Engineer: This site on a bacterial hydrolase sets charged side chains beside exposed hydrophobic ones. Covering nonpolar surface is generally favorable, while taking water away from a charge is costly, and a binder has to reconcile the two.

The target sequence is: MDRKRVIYIDVDDTLIRTVGTTQIPMPASVDFVRRMHAAGHTLYCWSRGGGDYSRDVATSLGIADCFTGFLPKPDICLDDRGDKLLDYCDVILPSNAANH

The starting design, an 84-residue helical minibinder, is: GRVERRLLAEEQKESYAIFKEAAAEVKRRGRRGLDALVEGFKADLRRLARKYRRKLKRNGLDLEYFDDEANFFKDSAVPFLRSV

The predicted pose of the binder on its target:
């Protein structure tokens, strides 16, 4: 088993895209969440919409149990690395989720 | 820039309207004629893409935006319409 990672999963335009009032699931991203959870990775779901919103969406998609936590995205990061705080983080676009 | 953002916002308004009408029609008809409805939805999106591709090219703008939207409609919106 490869090294276990901590993975943050966005909600809007990642797990769902909202068209009008309709939340459309993005299946490749949902499948990515399931595969990463089954591989033993630790997942957090986060959103500008907040932790409760993140949980509600993940629940509606049937993947809430894949996540260790549900978080708002930060407004402020106090971090000694400044704007390079994510330099150690691999960033995967939702369009490439199936390739991982 | 400003022209690109305006054209993309206009395109999104139209593409979202096309989806909204397709979803409403699925709700009205149920599964009867779903294949034809989905093909009509795809055809409407192709016409829209041609319209805005010309507008963006005429303004010297990059066409990469359409790859993301096209993938979303193909991979997410169409399966959603078939699952309702």
């Amino acid at each position: 088993m490869d090294r276990k990672r901590v993975i943050y999963i966005d909600v809007d335009d990642t797990l769902i895209r909202t068209v009008g009032t309709t939340q459309i699931p993005m299946p490749a991203s949902v499948d990515f969440v399931r595969r990463m959870h089954a591989a033993g990775h630790t997942l957090y779901c986060w959103s500008r919409g907040g932790g409760d919103y993140s949980r509600d969406v993940a629940t509606s998609l049937g993947i809430a149990d894949c996540f260790t936590g549900f978080l708002p995205k930060p407004d402020i990061c106090l971090d000694d690395r400044g704007d390079k705080l994510l330099d150690y983080c691999d960033v995967i676009l939702p369009s490439n989720a199936a390739n991982h | 820039g400003r022209v690109e953002r305006r054209l993309l916002a206009e395109e999104q308004k139209e593409s979202y309207a096309i989806f909204k009408e397709a979803a409403a029609e699925v709700k009205r008809r149920g599964r009867r004629g779903l294949d034809a409805l989905v093909e009509g939805f795809k055809a409407d999106l192709r016409r829209l893409a041609r319209k805005y591709r010309r507008k963006l090219k005429r303004n010297g703008l990059d066409l990469e935006y359409f790859d993301d939207e096209a993938n979303f409609f193909k991979d997410s919106a169409v399966p959603f319409l078939r699952s309702v």

How do they meet?

Analyst: The structures and binding outcomes here are all computer predictions, not measurements. From binder helix 1, Tyr16 and Phe19 rest on target Val19, with Phe19 also reaching Ile24. On helix 3, Phe72 covers target Arg17, Val19, Ile24 and Met26, Ser76 meets Met26, and Phe80 lies across Thr22, Ile24 and Pro25. Binder Asp68 forms a salt bridge with target Arg17. Most of these target residues sit in strands.

Engineer: The first round is E69R, on helix 3. What happens?

Analyst: Predicted binding is reduced. Binder Glu69 only grazes target Arg17, but arginine there puts one positive charge near another, and repulsion is the likely cost. The starting design remains the running best.

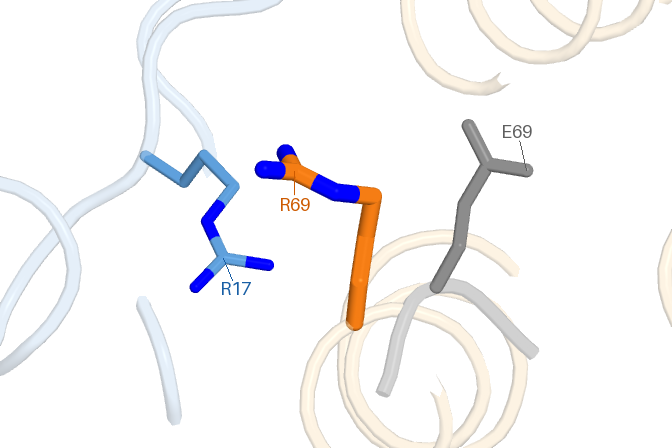
E69R is shown near target Arg17, with the old side chain gray, the new one orange and target residues blue. In every panel, a dashed line is a polar contact in that particular model; the description keeps to bonds found in a majority of the models.

Engineer: What about A77I, farther along that helix?

Analyst: It brings a large predicted loss. Binder Ala77 makes glancing contact with target Ile24, and with isoleucine the binder has no reliable placement. There may be too little room for a branched side chain.

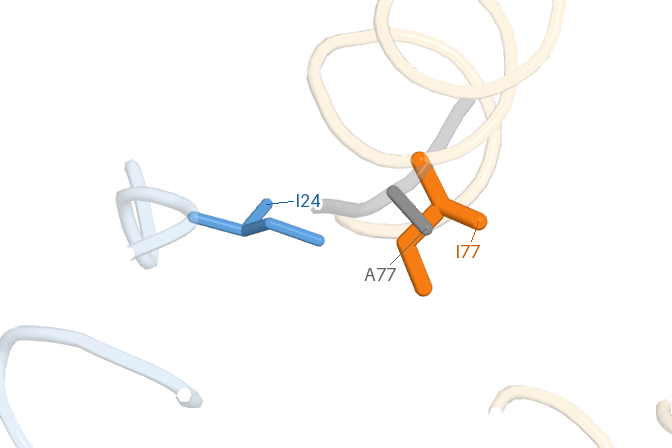
A77I is shown beside target Ile24.

Engineer: And A77L?

Analyst: Predicted binding is again sharply reduced, with no dependable pose. Leucine branches farther from the backbone and suits helices better than isoleucine, so their shared problem is probably bulk near target Ile24. Ala77 stays.

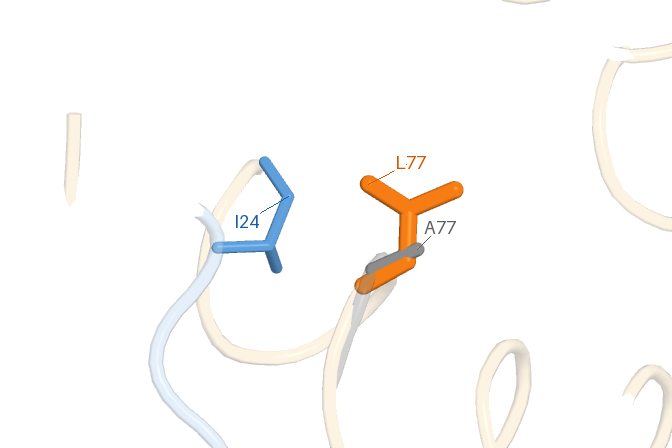
A77L is shown beside target Ile24.

Engineer: How does F72N, also on helix 3, fare?

Analyst: The predicted loss is large, so it is set aside. The binder's ring spans target Arg17, Val19, Ile24 and Met26, whereas the asparagine variant cannot be placed with confidence. A small polar amide is presumably poor cover for that largely nonpolar surface.

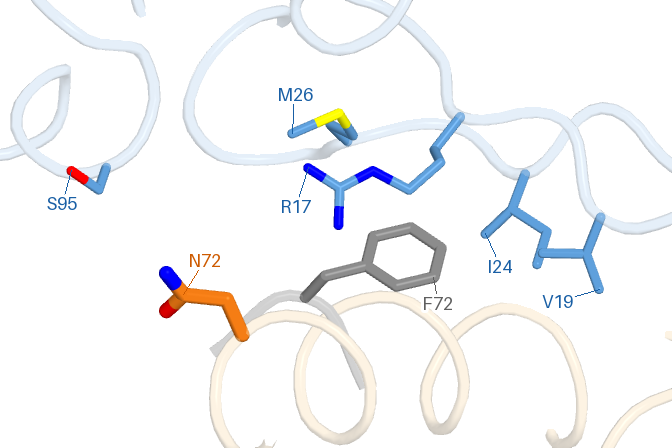
F72N is laid onto the earlier design's pose, with target Arg17, Val19, Ile24 and Met26.

Engineer: What does D68N do, one turn back?

Analyst: Predicted binding is improved, and this becomes the running best. Binder Asp68 gives up its salt bridge to target Arg17, and the neutral Asn68 settles against target Leu93 and Ser95, hydrogen bonding to the Ser95 backbone. Binder Glu64 and Tyr65 also reach Leu93, while Glu69 takes over the pairing with Arg17. The interface seems to broaden without leaving that charge unpartnered.

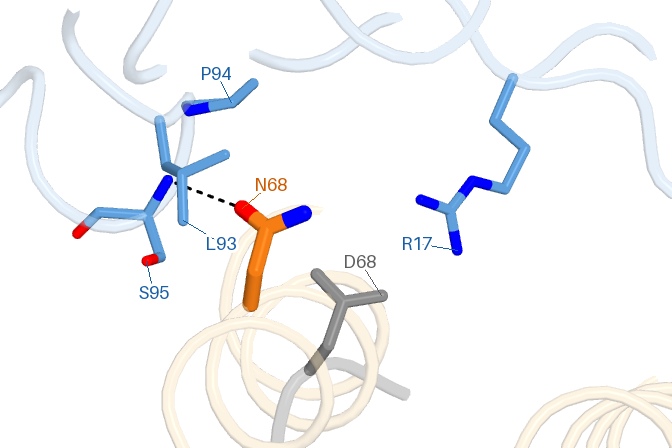
D68N appears with target Arg17, Leu93, Pro94 and Ser95.

Engineer: On that background, what comes of F19L+E64Q?

Analyst: Predicted binding is greatly reduced, and neither mutation is kept. Beforehand, binder Phe19 covers target Val19, Thr22 and Ile24, and Glu64 leans on Leu93. Afterward the pose is uncertain. Losing the broad ring over the strands could explain it, but the two effects cannot be separated.

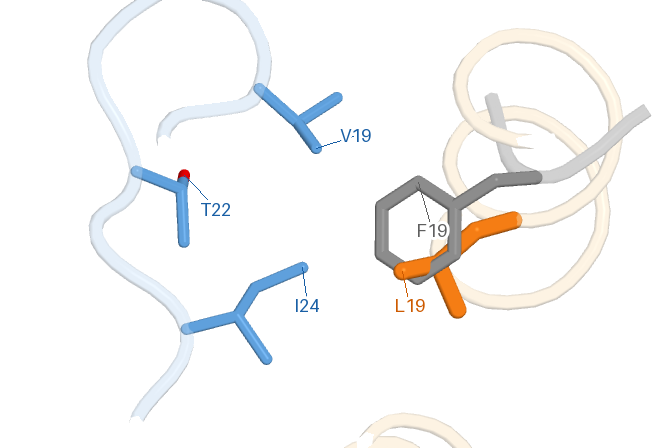
F19L appears with target Val19, Thr22 and Ile24.

Engineer: Next is A23R+E64D, on helices 1 and 3.

Analyst: That pair gives a predicted loss and is dropped. Binder Arg23 gains a hydrogen bond and packing with target Thr22, where alanine has no lasting contact, and Phe80 picks up Pro25. However, the shorter Asp64 no longer holds target Leu93, binder Tyr65 and Asn68 leave it too, and the hydrogen bond to Ser95 disappears. The losses at one edge apparently outweigh the additions at the other.

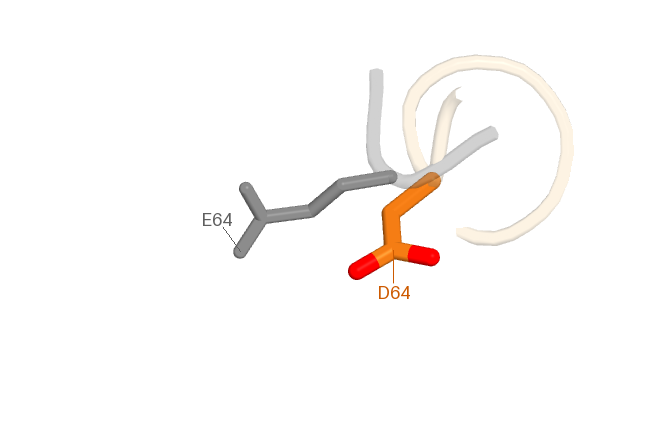
E64D is shown with the old binder laid onto the new pose and no target residue close enough to draw.

Engineer: What is the result of F72L?

Analyst: A large predicted gain makes it the running best, with Asn68 retained. Binder Leu72 keeps the ring's contact with target Met26 but trades Arg17, Val19 and Ile24 for Pro94 and Ser95. Binder Phe73 now meets Arg17, and Phe80 reaches Pro25, although Glu64 and Asn68 leave Leu93 and the Asn68 hydrogen bond is lost. Unlike asparagine, leucine keeps the position hydrophobic, and it may fit the neighboring patch while making room for Phe73.

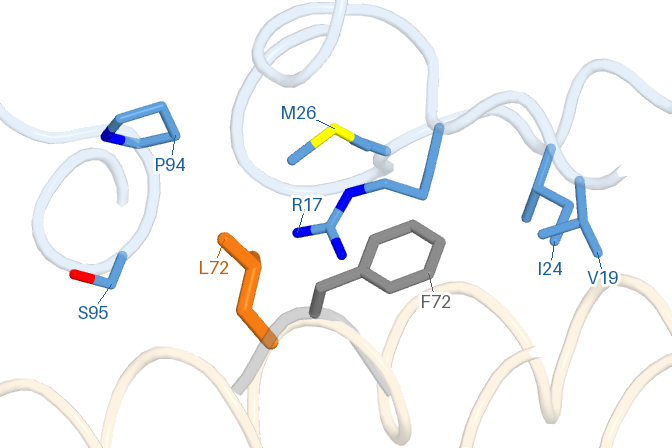
F72L is drawn among target Arg17, Val19, Ile24, Met26, Pro94 and Ser95.

Engineer: How about Y16Q+F73Y?

Analyst: Predicted binding is strongly reduced, so the running best stands. Binder Tyr16 and Phe73 both lie against target Arg17 and Val19, and the variant has no trustworthy pose. Removing one ring could cost packing, and adding a hydroxyl to the other could crowd it or bury a polar group. Either or both may be responsible.

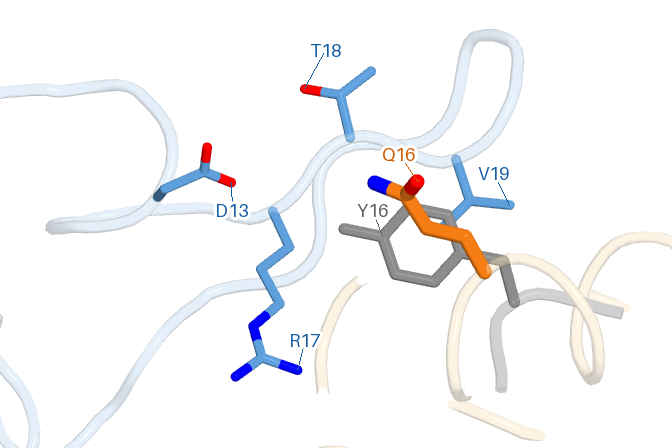
Y16Q is drawn with target Asp13, Arg17, Thr18 and Val19.

Engineer: And F80W, near the end of helix 3?

Analyst: There is a large predicted loss. Binder Phe80 sits over target Thr22, Ile24 and Pro25, but tryptophan leaves the binding arrangement unresolved. Both are aromatic, which suggests that the larger ring system is a poor fit. Phe80 stays.

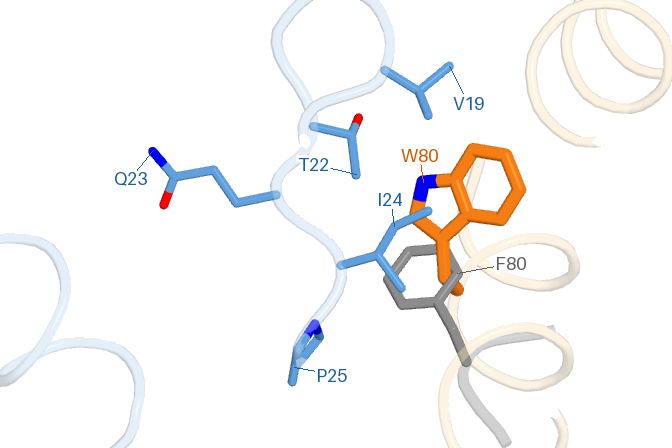
F80W is shown against target Val19, Thr22, Gln23, Ile24 and Pro25.

Engineer: What follows from Q12R+Y16D, both on helix 1?

Analyst: Predicted binding is improved, and both mutations join the running best. Where binder Gln12 only brushes target Arg17, Arg12 lies against it and forms a salt bridge to Asp13 in a target loop. Binder Asp16 keeps tyrosine's contact with Val19 and makes a salt bridge with Arg17, which also gains a hydrogen bond from binder Ser15. This network plausibly offsets having two arginines close together, though this round alone cannot divide the credit.

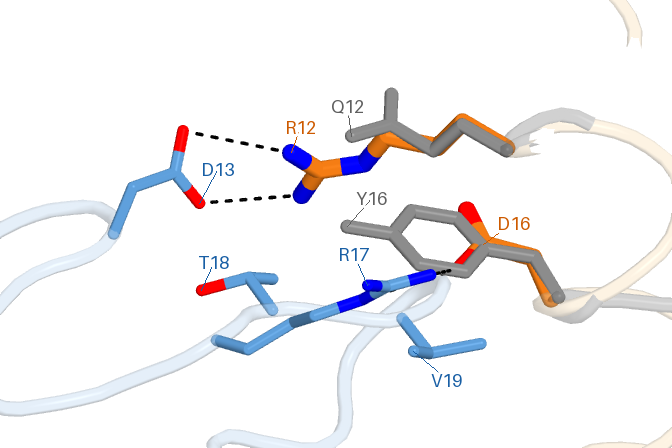
Q12R+Y16D is shown with target Asp13, Arg17, Thr18 and Val19.

Engineer: Back on helix 3, what does L72I give?

Analyst: It gives a steep predicted loss, and leucine is retained. Binder Ile72 still touches target Met26 but loses Pro94 and Ser95. The two side chains are isomers, so the difference points to shape: branching next to the backbone seems to keep isoleucine from covering the whole patch.

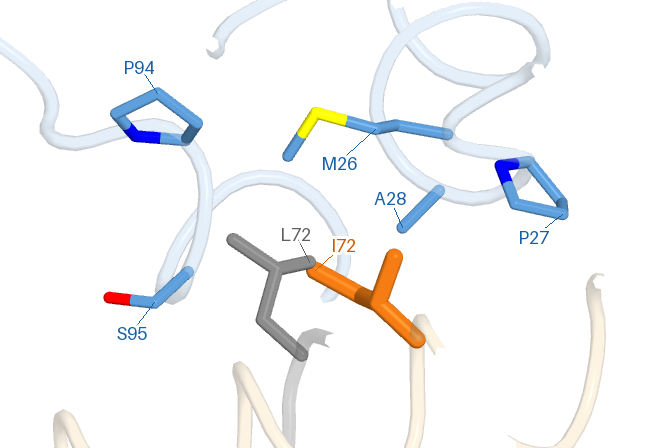
L72I appears with target Met26, Pro27, Ala28, Pro94 and Ser95.

Engineer: R12Q restores the starting residue while keeping Asp16. How does it compare?

Analyst: Predicted binding is much reduced. Binder Gln12 still contacts target Arg17 and removes the like-charge pairing, but the salt bridge to Asp13 is gone. This isolates Arg12 as important in the Asp16 background, probably through that bridge, and it stays.

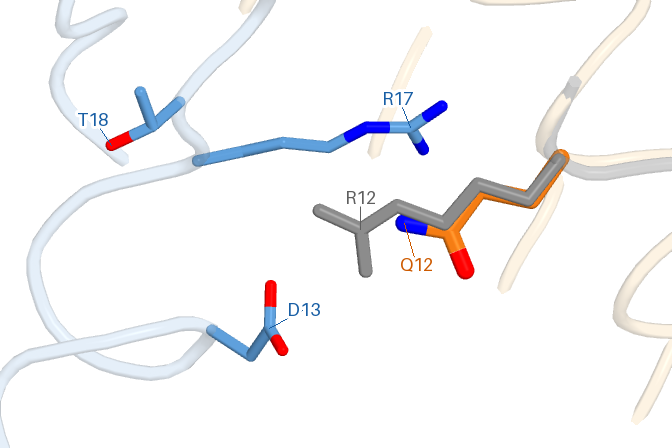
R12Q appears with target Asp13, Arg17 and Thr18.

Engineer: What about N68R?

Analyst: Predicted binding is essentially unchanged, so Asn68 is kept. By now that binder residue only skims target Ser95, and arginine does the same. The position appears peripheral in this pose, which would explain its tolerance for a longer, charged side chain.

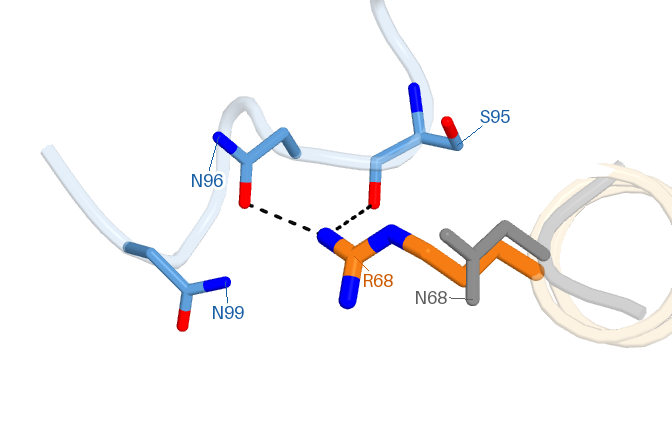
N68R is drawn near target Ser95, Asn96 and Asn99.

Engineer: How does R12V fare?

Analyst: The predicted loss is large, and the mutation is dropped. Binder Val12 cannot pair with target Asp13 and hardly reaches Arg17. Together with the glutamine result, this suggests that the position needs both length and positive charge.

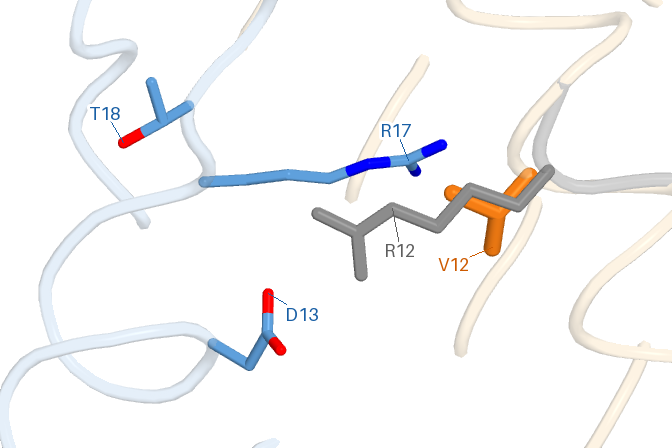
R12V is drawn near target Asp13, Arg17 and Thr18.

Engineer: And F73E, on helix 3?

Analyst: Predicted binding is severely reduced, so Phe73 remains. The binder's ring rests against target Arg17. Glutamate could in principle pair with that charge, yet no convincing pose emerges. Aromatic packing may matter more here than another acid, but there are no new contacts to confirm it.

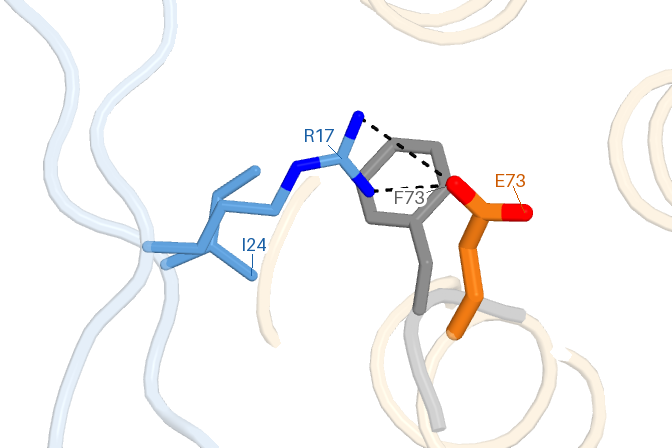
F73E is shown with target Arg17 and Ile24.

Engineer: Which design ranks highest overall?

Analyst: It is the one carrying Q12R+Y16D+D68N+F72L. Its predicted binding is greatly improved over the start, and its interface is modelled with confidence.

Its sequence is: GRVERRLLAEERKESDAIFKEAAAEVKRRGRRGLDALVEGFKADLRRLARKYRRKLKRNGLDLEYFDNEANLFKDSAVPFLRSV

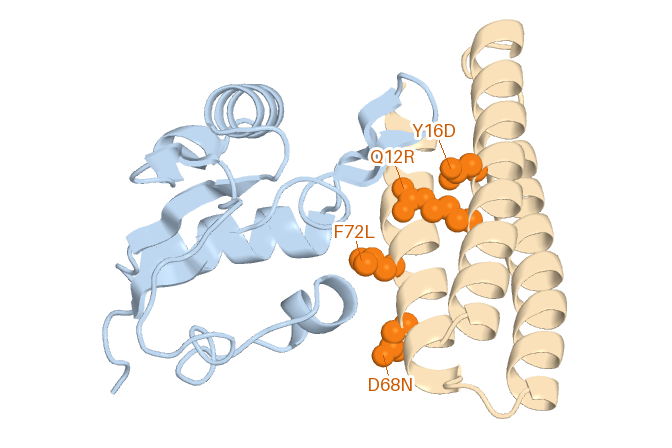
The whole final complex shows the target in pale blue and the binder in pale orange, with side chains that differ from the start as orange spheres.

Engineer: So what does this target want from a binder?

Analyst: The predictions favor a polar network beside closely fitted hydrophobic contacts. On binder helix 1, they favor a long, positive Arg12 reaching target Asp13, accompanied by Ser15 and Asp16 engaging Arg17, although Asp16 shows no separate benefit. Binder Phe19 covers target Val19, Thr22 and Ile24, with Lys20 also against Val19.

On helix 3, they favor leucine at position 72 against target Met26, Pro94 and Ser95, phenylalanine at 73 against Arg17, and phenylalanine at 80 over Thr22, Ile24 and Pro25. Binder Tyr65 and Ser76 add contacts with target Leu93 and Met26, respectively. Binder position 68 does better with asparagine than aspartate, and accepts arginine in the final pose.

In the binder, the predictions argue against bulk at 77, tryptophan at 80, glutamate at 73, glutamine or valine at 12, and a positive charge at 69 facing target Arg17. At 72, asparagine, isoleucine and phenylalanine all fall short of leucine, so the side chain there appears to need a matching shape as well as a nonpolar surface.